The target is diadenosine hexaphosphate hydrolase from Bacillales, an enzyme that cleaves dinucleoside polyphosphates.

Target sequence: MRESKVWLAAGGIVVKGNEVLVVKKTYGGLKGKWSFPAGFVEPNETVDEAAVREVLEETGIVARVRQVAALRTGVIRKEISDNMIVFLMDYVEGDPQPQEGEIEIATFMPINDLLTDPLATEYIQIILPHIPTMSSYLVGESYVPDPIFGYSSYKIFT

The binder is an antibody Fv, numbered sequentially along each chain.

Starting design: VH: EVQLVESGGGLVQPGGSLRLSCAASGFNIFFHAMHWVRQAPGKGLEWVASIGPFEEYISYADSVKGRFTISADTSKNTAYLQMNSLRAEDTAVYYCARGTGGGSVLVSSPTGLAYWGQGTLVTVSS VL: DIQMTQSPSSLSASVGDRVTITCRASQSYYSRVAWYQQKPGKAPKLLIYSTSILQSGVPSRFSGSRSGTDFTLTISSLQPEDFATYYCQQDRSKTPFTFGQGTKVEIK

Computed backbone of the complex, before any changes:
Amino acid sequence: MRESKVWLAAGGIVVKGNEVLVVKKTYGGLKGKWSFPAGFVEPNETVDEAAVREVLEETGIVARVRQVAALRTGVIRKEISDNMIVFLMDYVEGDPQPQEGEIEIATFMPINDLLTDPLATEYIQIILPHIPTMSSYLVGESYVPDPIFGYSSYKIFT
Amino acid sequence: EVQLVESGGGLVQPGGSLRLSCAASGFNIFFHAMHWVRQAPGKGLEWVASIGPFEEYISYADSVKGRFTISADTSKNTAYLQMNSLRAEDTAVYYCARGTGGGSVLVSSPTGLAYWGQGTLVTVSS
Amino acid sequence: DIQMTQSPSSLSASVGDRVTITCRASQSYYSRVAWYQQKPGKAPKLLIYSTSILQSGVPSRFSGSRSGTDFTLTISSLQPEDFATYYCQQDRSKTPFTFGQGTKVEIK
């Protein structure tokens, strides 16, 4: 098995009125800080499917992808290409239920409260001001490419 | 290729100490959670300790809290398990292990333990 | 936190049989598990992670599934090399990373 130095994660910004869904993780470098639900993309799913899955697993919330909201990309210690696609998502149903063992708190919070909260991560504070006025762009659609390529799922966001 | 090699096991009296090493190659230990898992003779697998990516999260099984310390030295690409106040029930083969993927600053979703060393035997006996 | 209760503790089966091993989580319906195979004197080998994703190089006769808090490892057609002990484990980064007690599979 090969070691990958290019990582791909997906996150979701679930909007419900003027609030967004946020979590505090129980561990890691972001312990005790507000962030969006997020996780690594797995082999049998597209990136938007990973966002839906992680939102459901971490918070119990069912949400639908609206569009791409952001791409966060960086290089850690000149060694790891660390990439995350963040989706703007619409609330469908559920009450926040933090995933036992991984999530300390899952809740909806007003965007304006998060912008000034010292426990909100810088990355979400950079993204959140754009949400209320975000244009409808990079909306996903499924396609069926040439069968010779063997895709079981294929989407383009435009 | 990813390899993990444990060392430092041996015979020790109750109350004694040992330090286990897990030398890693084929990846940079700093970007991965590293784990110690032990197996007593004839028994099942027992998780012992973990140190998360970026060395930022350390956790221990209740049976070893206060006695064992997990650490890492990125310059040597090696994880360690310092074992103090050893007891007979700590007798086991100790494995180090790593999950299938790394961790991001914003994401921590380690998967199953894909890489294991061959283990080092620790015997605690009078 | 999450306890993993594995059953059966042992079983005997013939080559070609369908074998099912169950692991029950004590809590929470968003748990995921990993499955391992261990042969005597060897380190464990990862078979399945994230409940149903087959590890690279593992034969397709192995599969994993979930129903509620019950997680299942299935070997669709048991082969002679599948004689081993099988363990489940919670497959998320939160502690404890609890293993099931193990299931010994003997081929007759």

The site on the target includes an acidic helical stretch (E54, E57), strands bearing W7, F40, R72 and I76, and loops around Y27 and E100. Binder residues are marked heavy or light; unmarked residues belong to the target. All structures and outcomes here are predictions from a structural model, unverified by experiment. Each variant is built on and compared with the incumbent, the best design so far.

## Heavy F31W

Is the heavy F31W variant worse at binding than the starting design?

Prediction: Yes, far worse, so the starting design stays. Heavy F31 in CDR-H1 nestles against W7, I76, R77, E79 and I80. With tryptophan, the binder cannot be placed reliably, so its contacts are unknown. The larger ring may simply not fit.

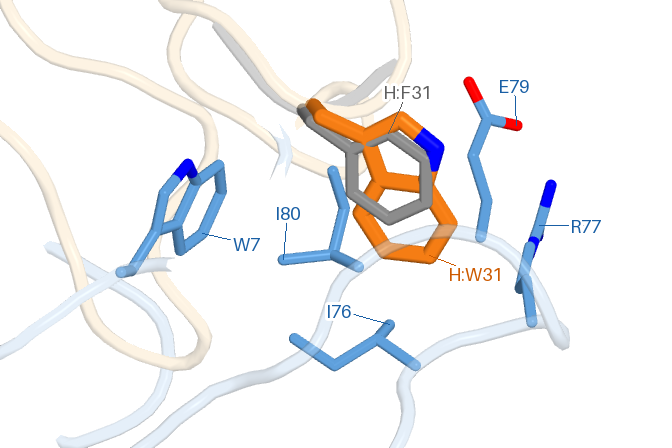
Heavy F31W, overlaid on the earlier pose, shows the old side chain in gray, the new in orange, and target W7, I76, R77, E79 and I80 in blue. Throughout, dashed lines are the polar contacts of just the one model drawn; some don't hold up in repeat predictions, and the text doesn't count them.

## Heavy Y57D and L106D

What would you expect from heavy Y57D together with heavy L106D?

Prediction: Probably stronger binding, and both are carried forward. In CDR-H3, heavy L106 lies against L30, R72, M84 and Y123. Aspartate keeps the L30 contact, forms a salt bridge with R72 despite nearby D82, and hydrogen-bonds to K25 through its backbone. In CDR-H2, heavy D57 still meets Y27 and adds a hydrogen bond to the G28 backbone, while heavy E56 loses its bond to G29. The new polar pairings plausibly help, but neither substitution is tested alone.

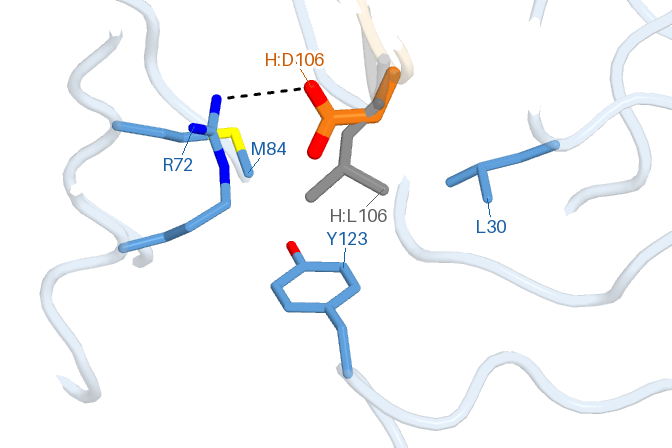
Heavy L106D is shown with target L30, R72, M84 and Y123.

## Light Y29I

What's the verdict on light Y29I?

Prediction: Neutral, with binding about unchanged, so the incumbent stays. This CDR-L1 tyrosine only grazes Q97, and isoleucine makes no lasting contact, suggesting little is at stake here. A few heavy CDR-H3 contacts shift without evident net effect.

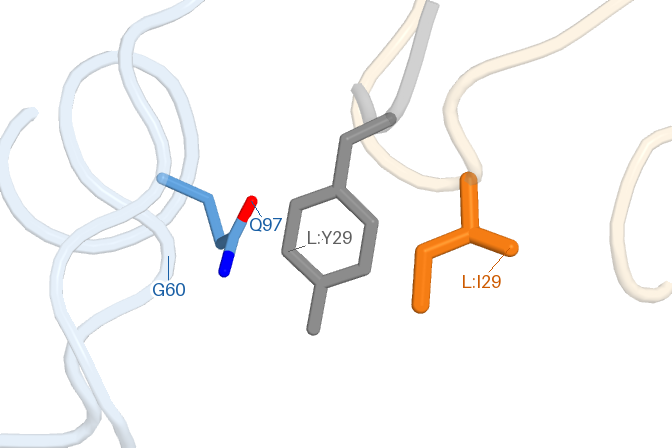
Light Y29I is shown with target G60 and Q97.

## Light S93T

Is the light S93T version a better binder than the incumbent?

Prediction: No, they are on par, and serine stays. Light S93 in CDR-L3 brushes E100 and G101. Threonine gains a hydrogen bond from its backbone to E102, but with no apparent benefit.

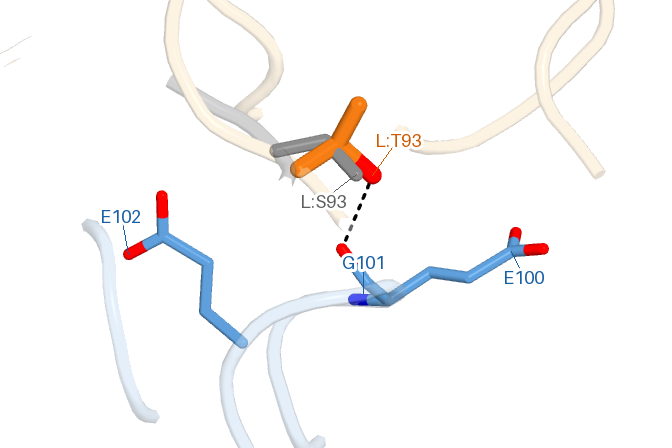
Light S93T is shown with target E100, G101 and E102.

## Heavy F30D and Y115F, light K94L

Do heavy F30D, heavy Y115F and light K94L strengthen the hold on the target?

Prediction: No, binding stays roughly where it is, and none is kept. Heavy position 30 in CDR-H1 trades packing against R77 for a salt bridge with it, while heavy position 115 remains peripheral. In CDR-L3, light K94L loses a hydrogen bond to the T26 backbone and most contact with Y27. Gains and losses may cancel.

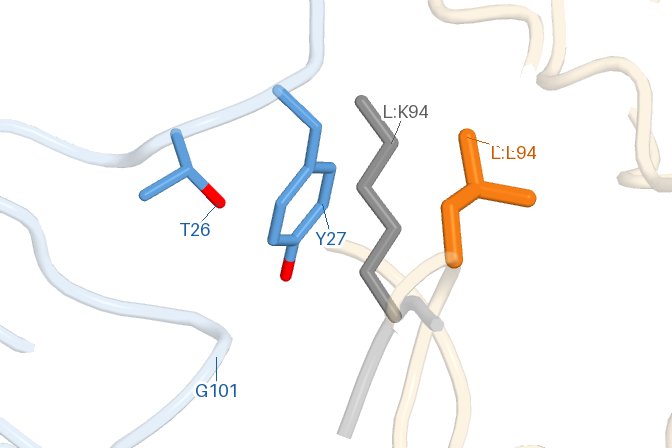
Light K94L is shown with target T26, Y27 and G101.

## Heavy G101Q

Does the heavy G101Q variant bind worse than the incumbent?

Prediction: No, it binds better and becomes the incumbent. Glycine at this CDR-H3 position has no persistent contact, whereas glutamine reaches F40. Covering that aromatic surface probably helps. Elsewhere, heavy V2 gains contact with E3, although heavy V105 and heavy D106 lose backbone hydrogen bonds.

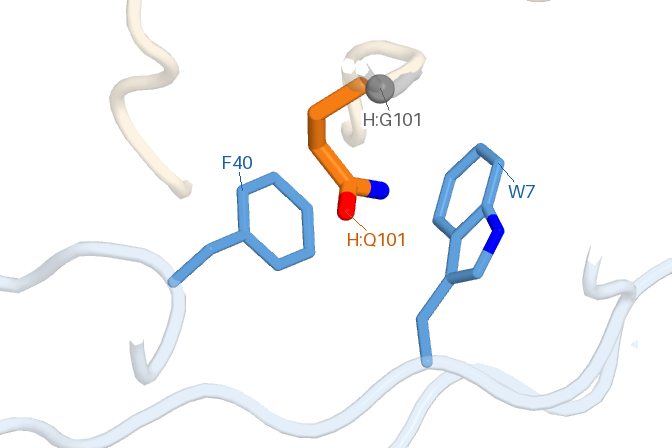
Heavy G101Q is shown with target W7 and F40.

## Heavy V105P and S109G, light K94R

What should happen with heavy V105P, heavy S109G and light K94R?

Prediction: Expect stronger binding; all three are carried forward. Heavy V105 in CDR-H3 rests against G29 and L30, while proline there gives backbone-to-backbone hydrogen bonding with them, perhaps by holding the loop in a suitable shape. Heavy position 109 stays marginal. Light R94 lies against Y27, where the lysine only skims G101. The credit cannot be divided among the three.

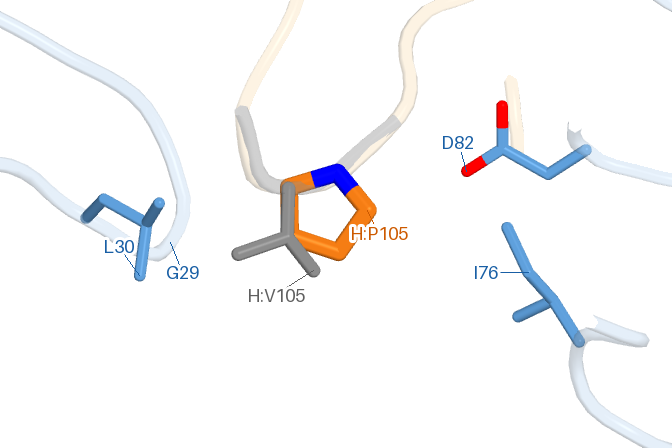
Heavy V105P is shown with target G29, L30, I76 and D82.

## Heavy F31A, light R32T and S93D

What's the verdict on heavy F31A, light R32T and light S93D?

Prediction: Unfavourable, with weaker binding, so the incumbent stays. Alanine gives up nearly all the packing of heavy F31. In CDR-L1, light R32T removes salt bridges to E42 and E57, while light D93 stays loosely beside E100 and G101. Lost packing and lost charge pairing are both plausible causes.

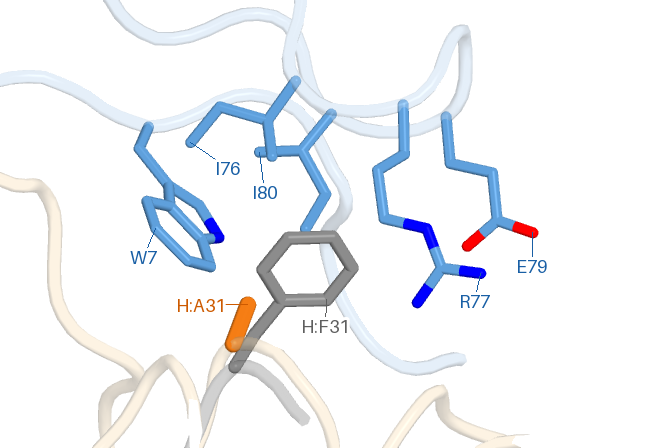
Heavy F31A is shown with target W7, I76, R77, E79 and I80.

## Heavy D57Y and Q101P, light R94K

Do heavy D57Y, heavy Q101P and light R94K make a better binder?

Prediction: No, a far poorer one, and none is kept. Heavy Y57 retains contact with Y27 but loses the bond to the G28 backbone, as heavy E56 regains its bond to G29. Heavy P101 still meets F40, and light K94 still meets Y27. These modest changes do not explain so large a drop, though proline might strain CDR-H3 here.

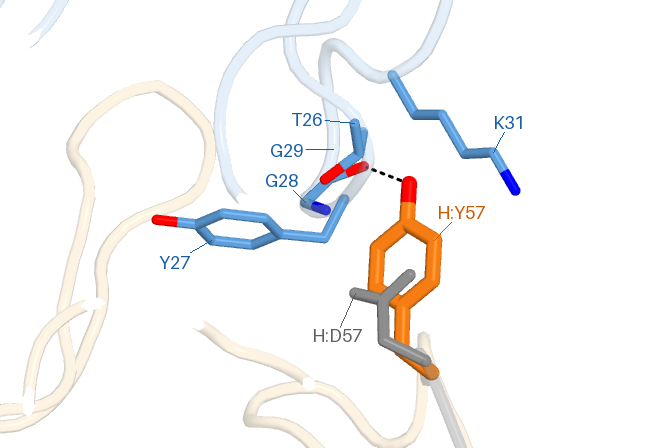
Heavy D57Y is shown with target T26, Y27, G28, G29 and K31.

## Heavy S108P, light R92Y

Does heavy S108P with light R92Y tighten the binder's grip?

Prediction: No, binding weakens, and the incumbent stays. Heavy S108 in CDR-H3 hydrogen-bonds to Y27, whereas proline only rests against it. Light R92 in CDR-L3 forms salt bridges with E54 and E102 and a hydrogen bond to Q99; tyrosine merely lies against Q99. Either loss could matter.

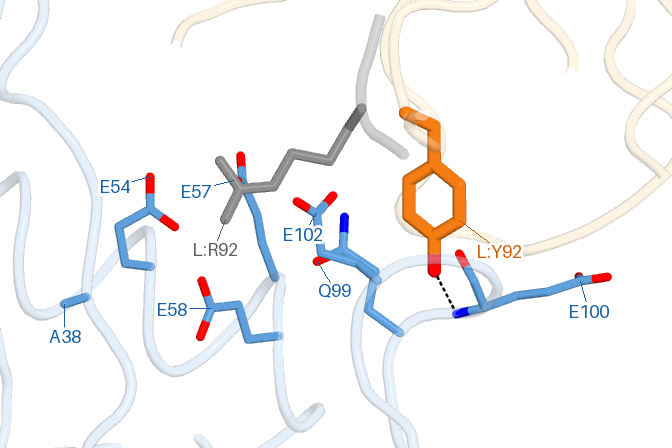
Light R92Y is shown with target residues including E54, E57, E58, Q99 and E102.

## Heavy S108P

Is heavy S108P on its own worse at binding than the incumbent?

Prediction: Yes, worse, so serine stays. Contact with Y27 again survives without the hydrogen bond, suggesting that this bond, or serine's backbone freedom, matters. Since this substitution alone suffices for a predicted loss, the previous variant cannot establish a cost for light R92Y.

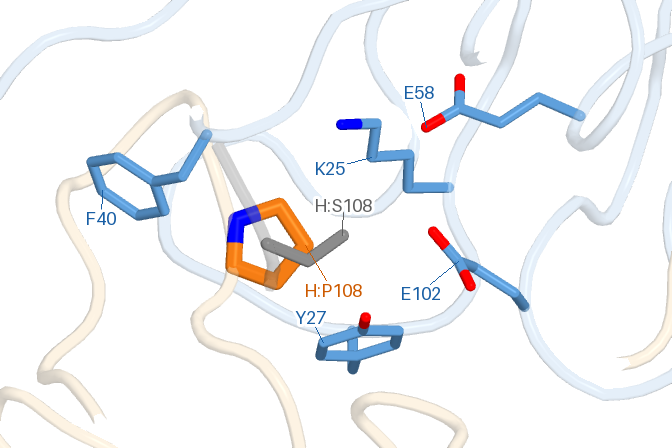
Heavy S108P is shown with target K25, Y27, F40, E58 and E102.

## Heavy G103T and G109D

What would you expect from heavy G103T and heavy G109D, both in CDR-H3?

Prediction: Likely weaker binding, and neither is kept. Heavy position 103 only skims W7 and F40 either way. Heavy D109, unlike the glycine, settles against Y27 and hydrogen-bonds to it through its own backbone, but heavy S108 loses both its bond and its packing there. Displacing that serine may be the cost, although neither substitution is isolated.

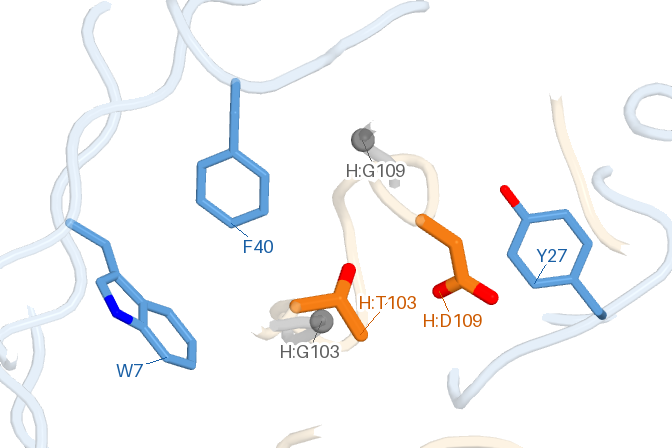
Heavy G109D and heavy G103T are shown with target W7, Y27 and F40.

## Heavy H32Y, light Y30F

How would you judge heavy H32Y with light Y30F?

Prediction: Neutral, with similar binding, so the incumbent stays. In CDR-H1, heavy H32Y turns a faint contact with E3 into a hydrogen bond. In CDR-L1, light Y30F keeps L56 and E57 but lets go of G60. These effects may be small or may offset each other.

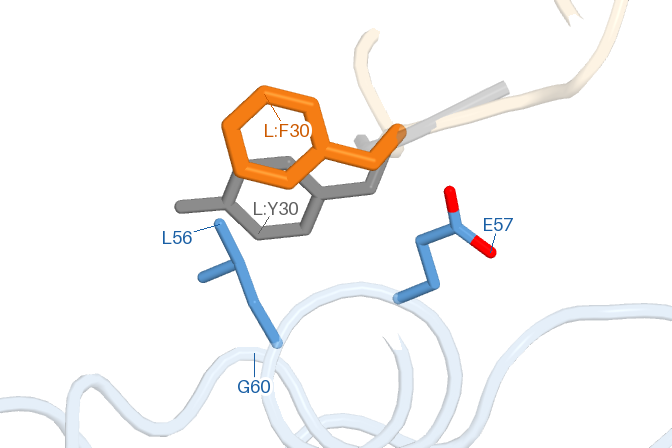
Light Y30F is shown with target L56, E57 and G60.

## Heavy F30Y, light S93N

Is the version with heavy F30Y and light S93N the better binder?

Prediction: No, it is on par with the incumbent, which stays. Either aromatic ring at heavy position 30 lies against R77. Light S93N gives up only glancing contacts with E100 and G101, which probably contribute little.

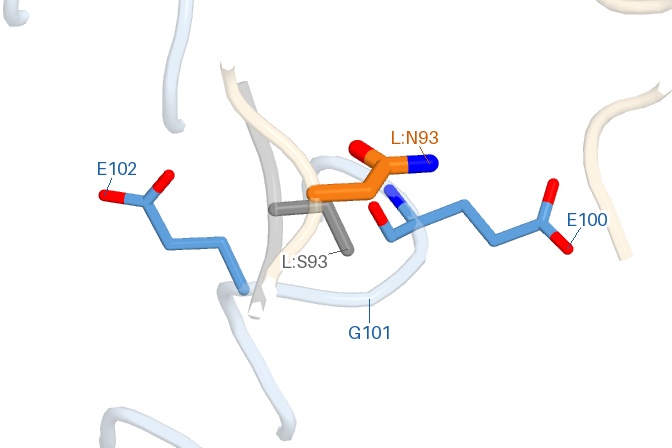
Light S93N is shown with target E100, G101 and E102.

## Light Y30L

Does light Y30L strengthen the hold on the target?

Prediction: No, binding stays about level, and tyrosine remains. Like phenylalanine, leucine preserves packing against L56 and E57 while losing G60. Neither the hydroxyl nor the aromatic ring appears necessary.

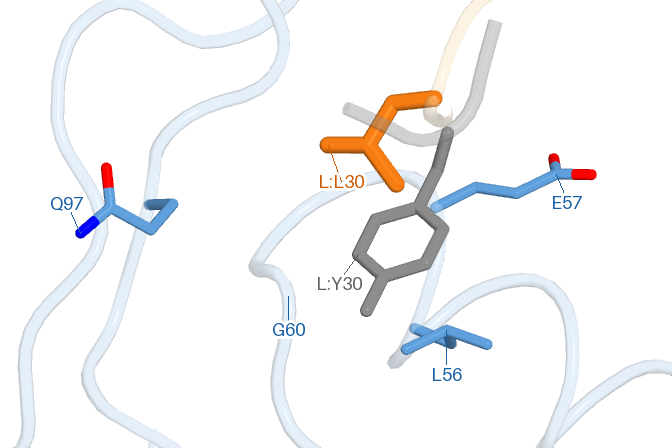
Light Y30L is shown with target L56, E57, G60 and Q97.

## What the target wants

The best design overall carries heavy Y57D, G101Q, V105P, L106D and S109G, plus light K94R. It is predicted to bind far better than the start.

Final design: VH: EVQLVESGGGLVQPGGSLRLSCAASGFNIFFHAMHWVRQAPGKGLEWVASIGPFEEDISYADSVKGRFTISADTSKNTAYLQMNSLRAEDTAVYYCARGTQGGSPDVSGPTGLAYWGQGTLVTVSS VL: DIQMTQSPSSLSASVGDRVTITCRASQSYYSRVAWYQQKPGKAPKLLIYSTSILQSGVPSRFSGSRSGTDFTLTISSLQPEDFATYYCQQDRSRTPFTFGQGTKVEIK

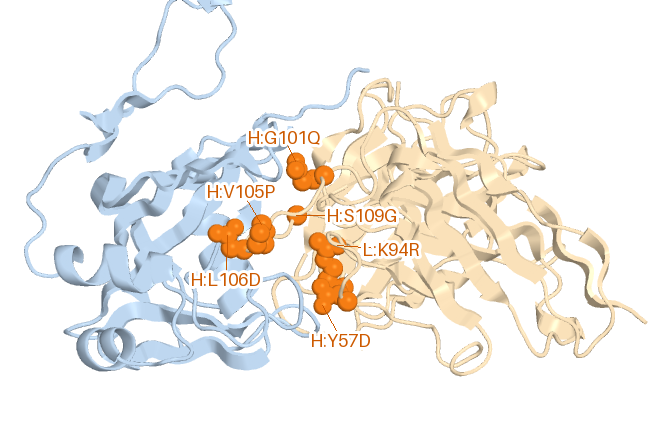
The final complex shows the target in pale blue and the binder in pale orange, with side chains that differ from the start as orange spheres.

The clearest lessons come from single substitutions. The predictions favour phenylalanine at heavy 31 among W7, I76 and I80, glutamine at heavy 101 against F40, and serine at heavy 108 bonded to Y27.

As groups, they favour aspartates at heavy 57 and 106, facing the G28 backbone and R72, and proline at heavy 105 with glycine at heavy 109 and arginine at light 94. Light R32 and light R92 complement the target's acidic surface, though their individual worth is untested. Light 30 appears to accept various bulky hydrophobic side chains, while heavy 30 and light 29 and 93 show some tolerance.

The predictions argue against tryptophan at heavy 31 and proline at heavy 108. Less certainly, they warn against shrinking heavy 31, removing the light chain's salt bridges, placing proline at heavy 101, or enlarging the glycines at heavy 103 and 109.